Mutating a minibinder against cephalosporin hydroxylase

The starting design was a helical minibinder of 64 residues, modelled against a bacterial cephalosporin hydroxylase. All structures and binding effects described here were predicted by computation, and none was measured.

Target sequence: MLQREQKDIVNDFHNLYYDGPKSEGHISERTYWMNVQCLKCPLDMWIYQEIVAETQPDLIVETGKHMGGSALFMAHMLNISGHGEIITIYILDYPGRPQHSRINYVQGSSADPALVNSLLNVRLPKKCMVILDSDHSKQHIVAEMALLAPYVSVGSYLIVEDTNTNGHPAYPSFGESGFEAVEEFLSKNQNFSVDTSKEKFLMTFNPSGYLKRMY

Starting binder: MTDYEEVVAAVRKKYPDKAELSDEELVRWYFIKYGLPVPSGGAEKYVKRINKSVLKQLLELARQ

A model of the two together, with the target as the first chain:
Amino acid sequence: MLQREQKDIVNDFHNLYYDGPKSEGHISERTYWMNVQCLKCPLDMWIYQEIVAETQPDLIVETGKHMGGSALFMAHMLNISGHGEIITIYILDYPGRPQHSRINYVQGSSADPALVNSLLNVRLPKKCMVILDSDHSKQHIVAEMALLAPYVSVGSYLIVEDTNTNGHPAYPSFGESGFEAVEEFLSKNQNFSVDTSKEKFLMTFNPSGYLKRMY
Amino acid sequence: MTDYEEVVAAVRKKYPDKAELSDEELVRWYFIKYGLPVPSGGAEKYVKRINKSVLKQLLELARQ
């Protein structure tokens, strides 16, 4: 449980970093990995590299991503591991995304079972982690979680990005989003649990969003 | 009609339950929904600078 002073610092971080100063852009819009825009919190990127080192995935499935900085980051981490590939699934098609032999960009809905199953069934069994960062509405995230959670390997992670929205503590008027989707998912899926050790920097866009598959 | 006005019109039609939001707040909400980091008060400027192909895709999604 955070002390009151720590809670205030975390709240101010979200006001500054996520909601953005009025009339200025989100600071995350100015976050780059190797000169490619990466719309993730830098402190979470450090957590991601720890997870990759710890779990040694053969497959990373990421839904969403914009300019490809996140996918490029993961590809570079997999270069260090010496194995693995990334599948990105996103409804928007961004031109000019970086090419890398480990990255497979797929345009489509991350909640479409035919698409997801056709991409993933041919790649199993593999150590797999999943990152959800596409449509931040609760309904979409619940659908993504139901479809993709079975592919997450035991001991690996299902990560739900932007669970800070809808008052956790960012953007309180957004409406139900990833935080609420995680609550619903965990009520139905006892084999996953929140790994609070992945929130150790306190400042994260993903509160309660680092889910470890226990069995 | 400007691109911004087209976005406002399409999103309002699809999400009538967001009627209490100003145009600025509505476009910001819609873009953040898709992970696009629109700052408070910056929606019109963001629409002007976004890649036109991406904007067209967002309009098509709103019109579904």

The binder sat mostly against target loops. Its second helix formed salt bridges from R28 to target D19 and from K33 to target D135, while W29 and I32 met target Y171 and F174. The following loop lay along target H26, and R49 in the third helix paired with target E29. The fourth helix covered target I91 through Y94. Each step was made on the baseline, the best design up to that point.

Step 1. The mutations were K to R at position 33 and P to L at position 37. The lysine had paired with target D135, and the proline had rested against target H26, E29 and L39. Computed binding went down, and both were discarded. R33 kept the salt bridge, while L37 traded the proline's contacts for target Y18. Either mutation could have been responsible.

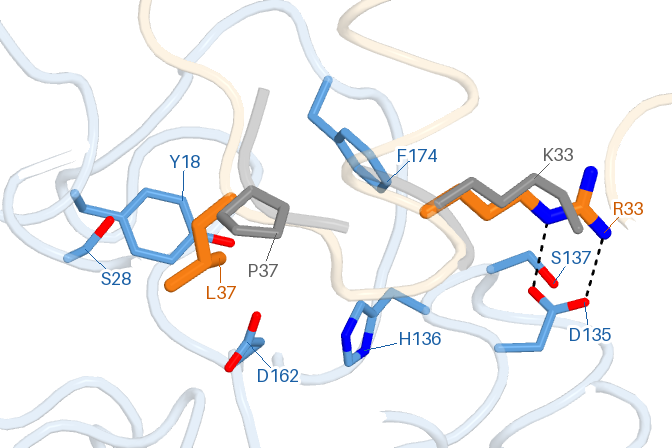
K to R at 33 and P to L at 37 near target D135 and Y18, with old side chains gray, new ones orange and target residues blue. Throughout, dashed lines are the polar contacts of just the one model drawn; a bond that most other predictions lack is treated as absent in the text.

Step 2. P to R at position 37 replaced the loop proline that touched target H26, E29 and L39. Predicted affinity increased, and this became the baseline. The arginine kept those neighbours, reached target Y18, hydrogen-bonded to target S28 and the L39 backbone, and formed a salt bridge with target D162. Its length and charge probably engaged polar partners that proline could not.

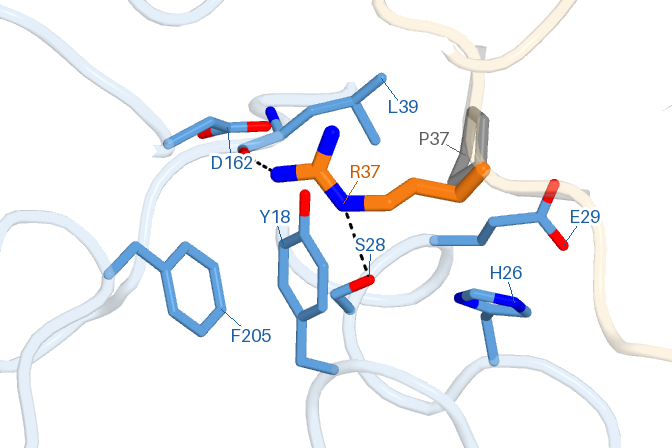
P to R at 37, among target Y18, S28, L39 and D162.

Step 3. K to R at position 33 was made alone. The lysine had contacted target D135, F174 and the H136 backbone. The variant was expected to be a weaker binder, so lysine stayed. Arginine preserved these contacts and added target S137, but binder V38 lost a backbone hydrogen bond to target H26. The bulkier charged group may have fitted less comfortably.

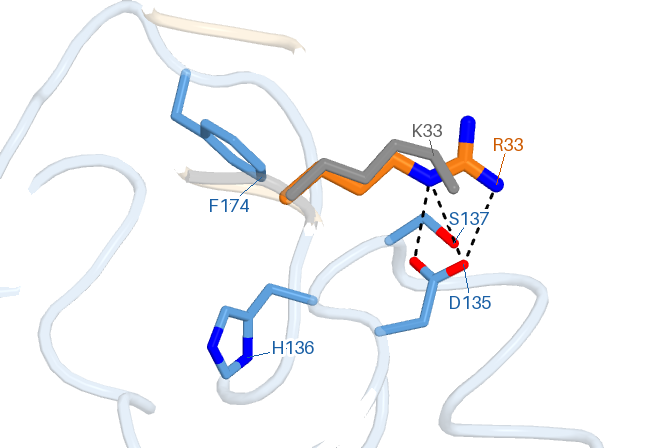
K to R at 33, beside target D135, H136, S137 and F174.

Step 4. W to Q at position 29 replaced a tryptophan that lay against target F174 and hydrogen-bonded to its backbone. Computed binding went down sharply, and the mutation was dropped. Glutamine found no lasting partner, and binder K33 also lost contact with F174. The broad indole ring appeared to support this whole part of the interface.

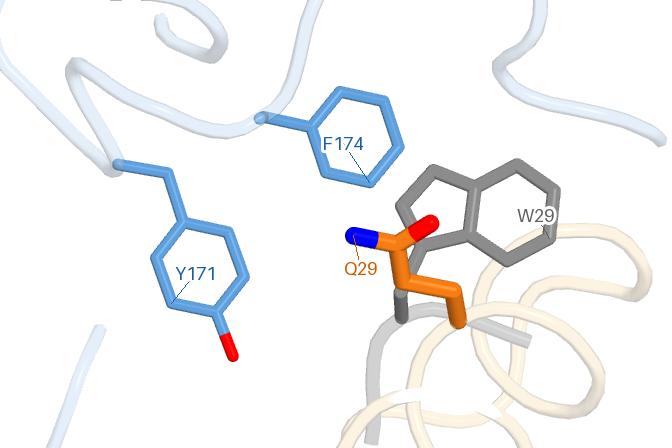
W to Q at 29, with target Y171 and F174.

Step 5. R to Q at position 37 was combined with N to A at position 51. The arginine had bridged to target D162, and the asparagine had touched target P95. Predicted affinity decreased, leaving the baseline as it was. Q37 retained only target S28 and L39, and A51 scarcely reached P95. The missing salt bridge was a plausible cause, though both sites lost contact.

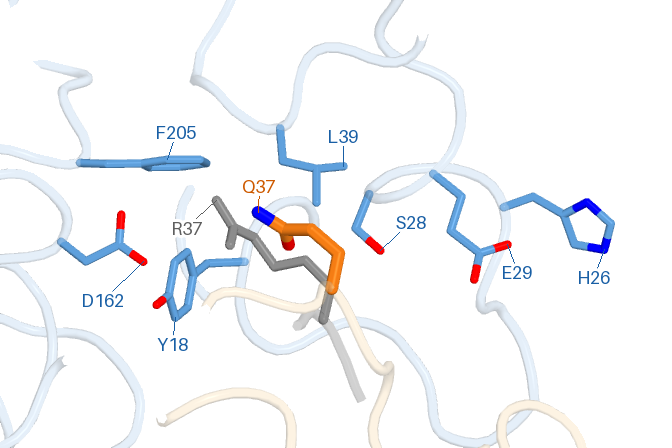
R to Q at 37, near target S28, L39 and D162.

Step 6. V to L at position 54 enlarged a fourth-helix residue that sat against target Y94. Computed binding was essentially unchanged, and valine was retained. Leucine touched target L92 as well, while binder N51 shifted from target P95 to Y94. The added hydrophobic contact brought no evident benefit.

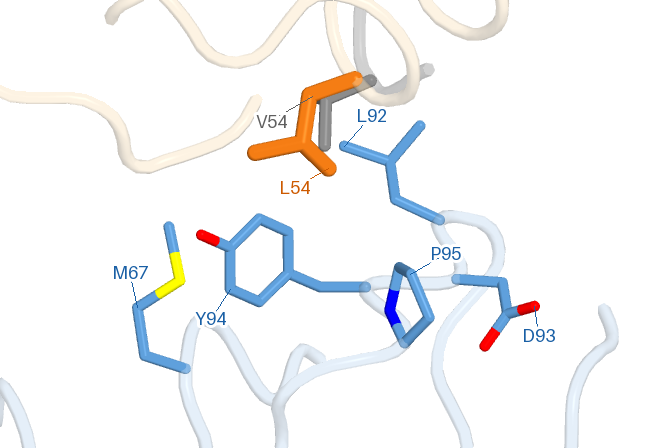
V to L at 54, alongside target L92, Y94 and P95.

Step 7. R to Q at position 37 was made by itself, replacing the partner of target Y18, S28 and D162, among others. This design was expected to be a weaker binder and was set aside. Glutamine touched only target L39. A shorter, neutral side chain apparently could not reproduce arginine's salt bridge and hydrogen bonds.

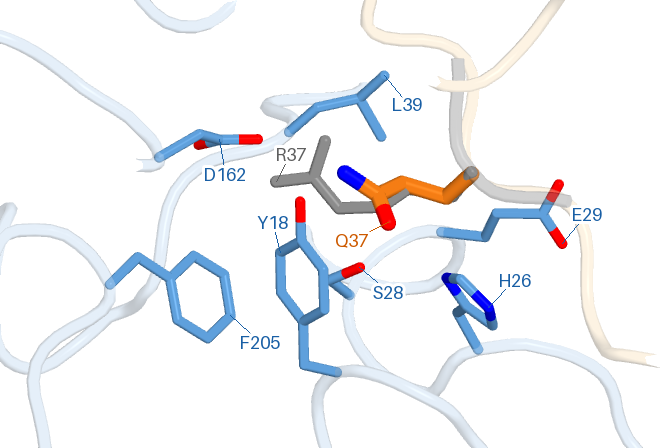
R to Q at 37, with target Y18, S28, L39 and D162.

Step 8. K to N at position 33 accompanied V to L at position 54. The lysine had paired with target D135, and the valine had met target Y94. Predicted affinity decreased greatly, and neither was kept. N33 hydrogen-bonded to D135 but lost the salt bridge and the backbone bond to target H136. Since L54 alone had been neutral, position 33 was the likely cause.

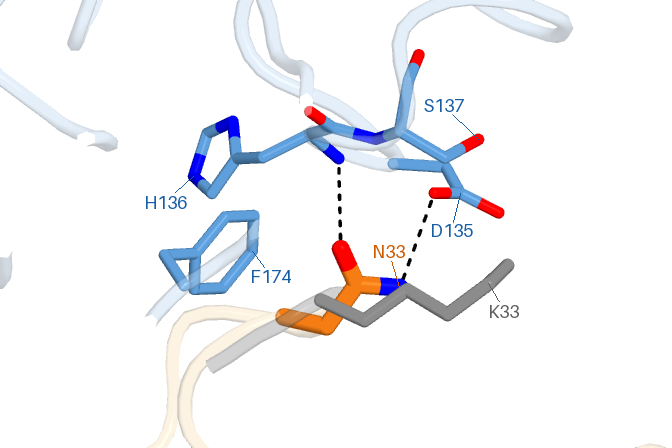
K to N at 33, beside target D135, H136 and S137.

Step 9. The mutations were K to Y at position 18 and L to M at position 58. The lysine had only grazed target F174, while the leucine had rested on target L92. Computed binding went down, and the baseline stood. The new tyrosine made no stable contact, and methionine still met L92. The contacts did not explain the decline.

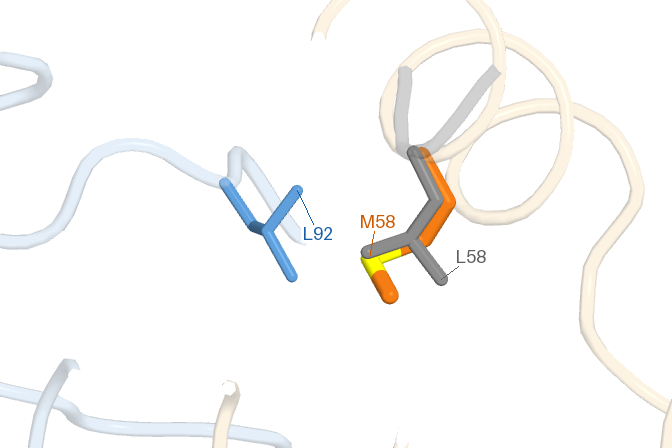
L to M at 58, next to target L92.

Step 10. I to M at position 32 was paired with K to Q at position 33. The isoleucine had touched target Y171 and F174, and the lysine had bridged to target D135. Predicted affinity decreased, so the pair was dropped. M32 added target Y18, but Q33 lost D135. Removing the charge may have outweighed any contribution from methionine.

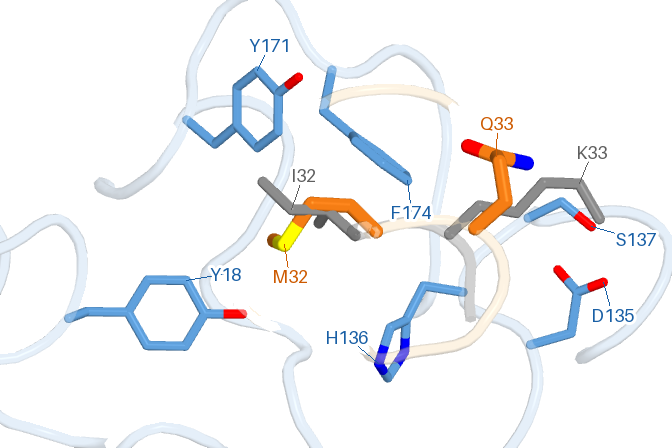
I to M at 32 and K to Q at 33, with target Y18, D135, Y171 and F174.

Step 11. I to M at position 32 was paired with S to R at position 40. The isoleucine had touched target Y171 and F174, and the serine had just brushed target K22. The result was expected to be a stronger binder and became the baseline. M32 lay against target Y18 and Y171, while R40 hydrogen-bonded to the backbone of target D19 and G20 and touched P21. Flexible methionine may have suited the two tyrosines, but its effect was not separated from the arginine's.

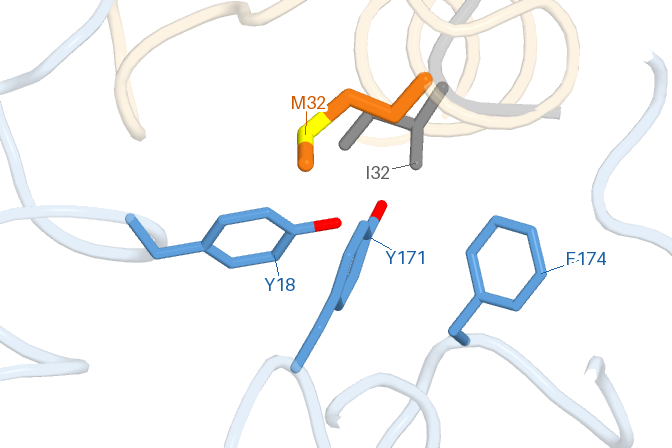
I to M at 32, among target Y18, Y171 and F174.

Step 12. Y to M at position 34 came with N to L at position 51. The tyrosine's backbone had bonded to target Y90, and the asparagine had touched target P95. Predicted affinity held about level, and neither was adopted. Both contacts survived, probably because neither depended on the original side chain's chemistry.

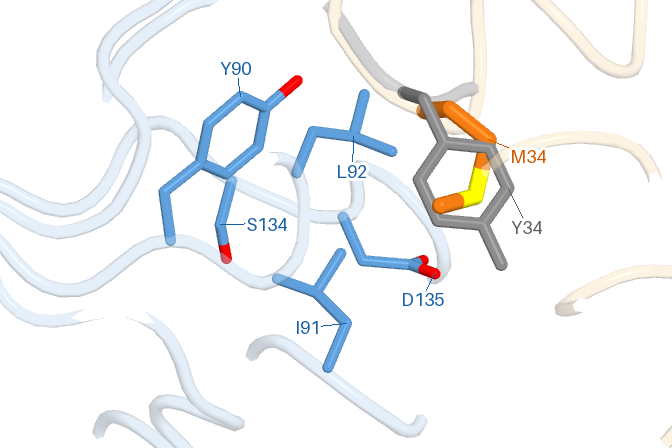
Y to M at 34, near target Y90, I91 and L92.

Step 13. The mutations were K to T at position 18 and R to K at position 49. The lysine had skimmed target F174, and the arginine had paired with target E29, close to the like-charged target K22. Computed binding went down, and both were discarded. Neither new residue held a target contact. Loss of the E29 salt bridge was a likely contributor, although position 18 could also have mattered.

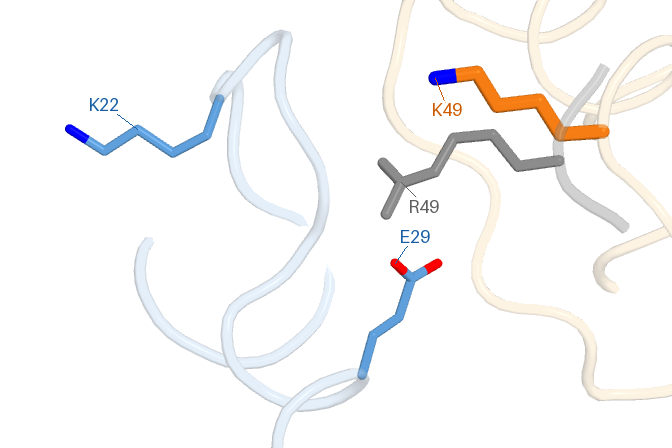
R to K at 49, with target K22 and E29.

Step 14. K to R at position 33 was combined with R to K at position 40. The old residues had engaged target D135 and target D19 through P21, respectively. The variant was expected to be a weaker binder and was not kept. R33 retained the salt bridge, while K40 kept the backbone bond to G20 but lost the hydrogen bond to D19. Given step 3, R33 alone might have accounted for this.

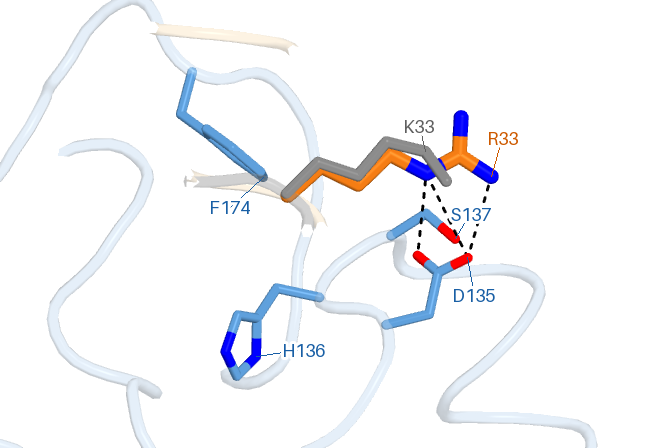
K to R at 33, near target D135, S137 and F174.

Step 15. K to E at position 33 accompanied L to F at position 36. The lysine had paired with target D135, and the leucine had leaned on target Y94. Computed binding went down steeply, and the baseline stood. E33 placed a negative charge beside D135, and F36 moved to target H66 and L92. Repulsion in place of a salt bridge was the likeliest explanation, though F36 was never tested alone.

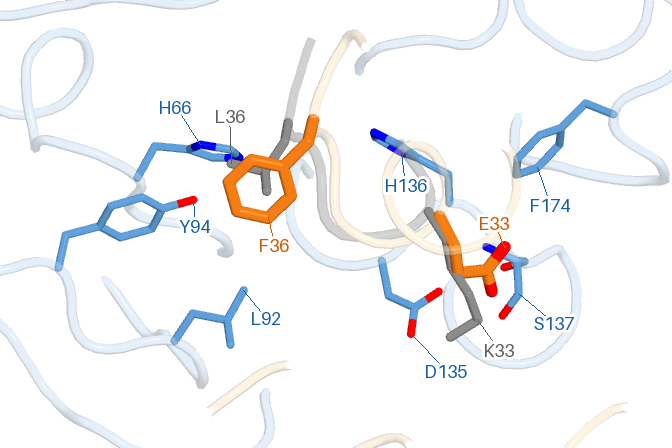
K to E at 33 and L to F at 36, with target H66, L92, Y94 and D135.

Step 16. R to E at position 28 reversed the charge of a residue that paired with target D19 and lay against target Y171. Predicted affinity decreased, so arginine stayed. Glutamate lost the salt bridge and hardly reached Y171, and binder R40 lost its hydrogen bonds to target D19 and G20. An acid probably sat poorly near the aspartate.

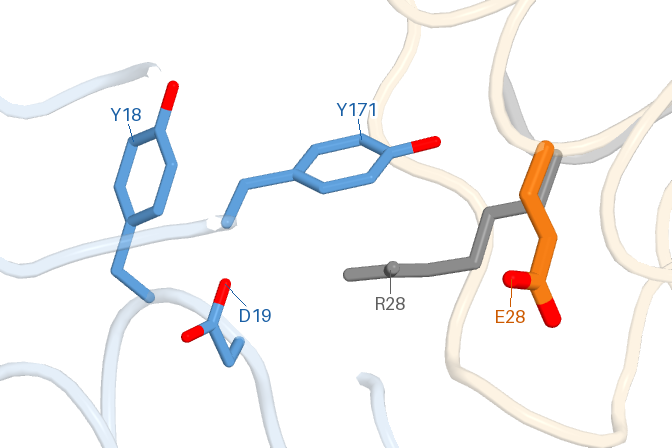
R to E at 28, beside target Y18, D19 and Y171.

Step 17. E to K at position 20 came with R to P at position 40. The glutamate had no regular target partner, whereas the arginine had bonded to target D19 and G20. Computed binding stayed about the same, and the baseline was retained. The new lysine made no lasting contact, and proline lost those bonds, while binder Y46 gained one to target E29. This suggested that R40's contacts were dispensable or were compensated for.

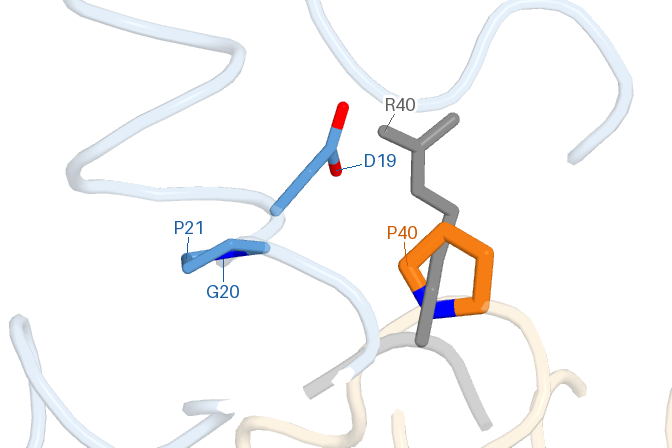
R to P at 40, alongside target D19, G20 and P21.

Step 18. The mutations were R to K at position 28 and M to L at position 32. The arginine had met target D19 and Y171, and the methionine target Y18 and Y171. This design was expected to be a much weaker binder and was dropped. K28 kept both contacts, but L32 exchanged Y18 for target F174, which binder K33 no longer touched. Branched leucine may have fitted the aromatic patch poorly, though K28 could have shared the cost.

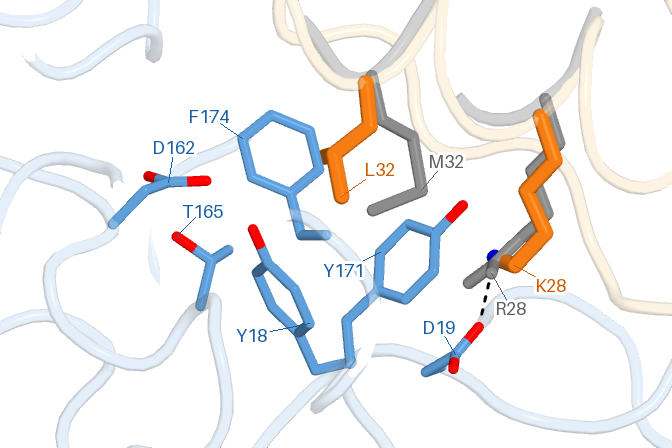
R to K at 28 and M to L at 32, among target Y18, D19, Y171 and F174.

The best design was the baseline from step 11, carrying I to M at position 32, P to R at position 37 and S to R at position 40. It was expected to be a far stronger binder than the start, and its interface was modelled with confidence.

Final binder: MTDYEEVVAAVRKKYPDKAELSDEELVRWYFMKYGLRVPRGGAEKYVKRINKSVLKQLLELARQ

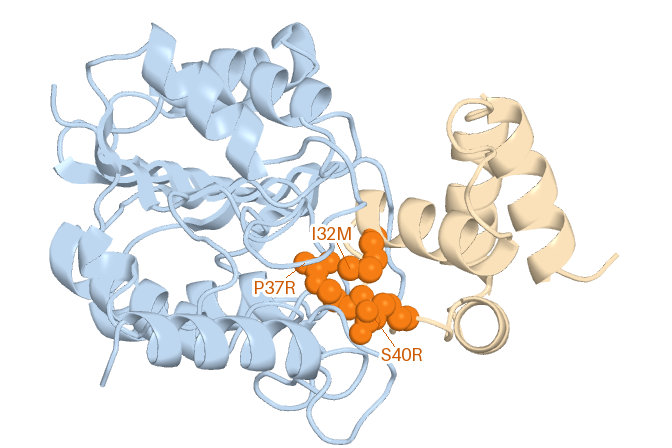
The whole final complex, with the target pale blue, the binder pale orange and the side chains that differ from the start as orange spheres.

Against this target, the predictions favored positive side chains that reached its acids: binder R28 to D19, K33 to D135, R37 to D162 and R49 to E29. Shape mattered along with charge, since lysine outperformed arginine at 33, while lysine at 49 lost the salt bridge. At the aromatic patch of target Y18, Y171 and F174, they favored tryptophan at 29 and, on the evidence of paired mutations only, methionine at 32. Binder positions 34, 40, 51 and 54 each tolerated a substitution. The predictions argued against removing the ring at 29, putting neutral amides at 33 or 37, and placing acids opposite target D19 or D135.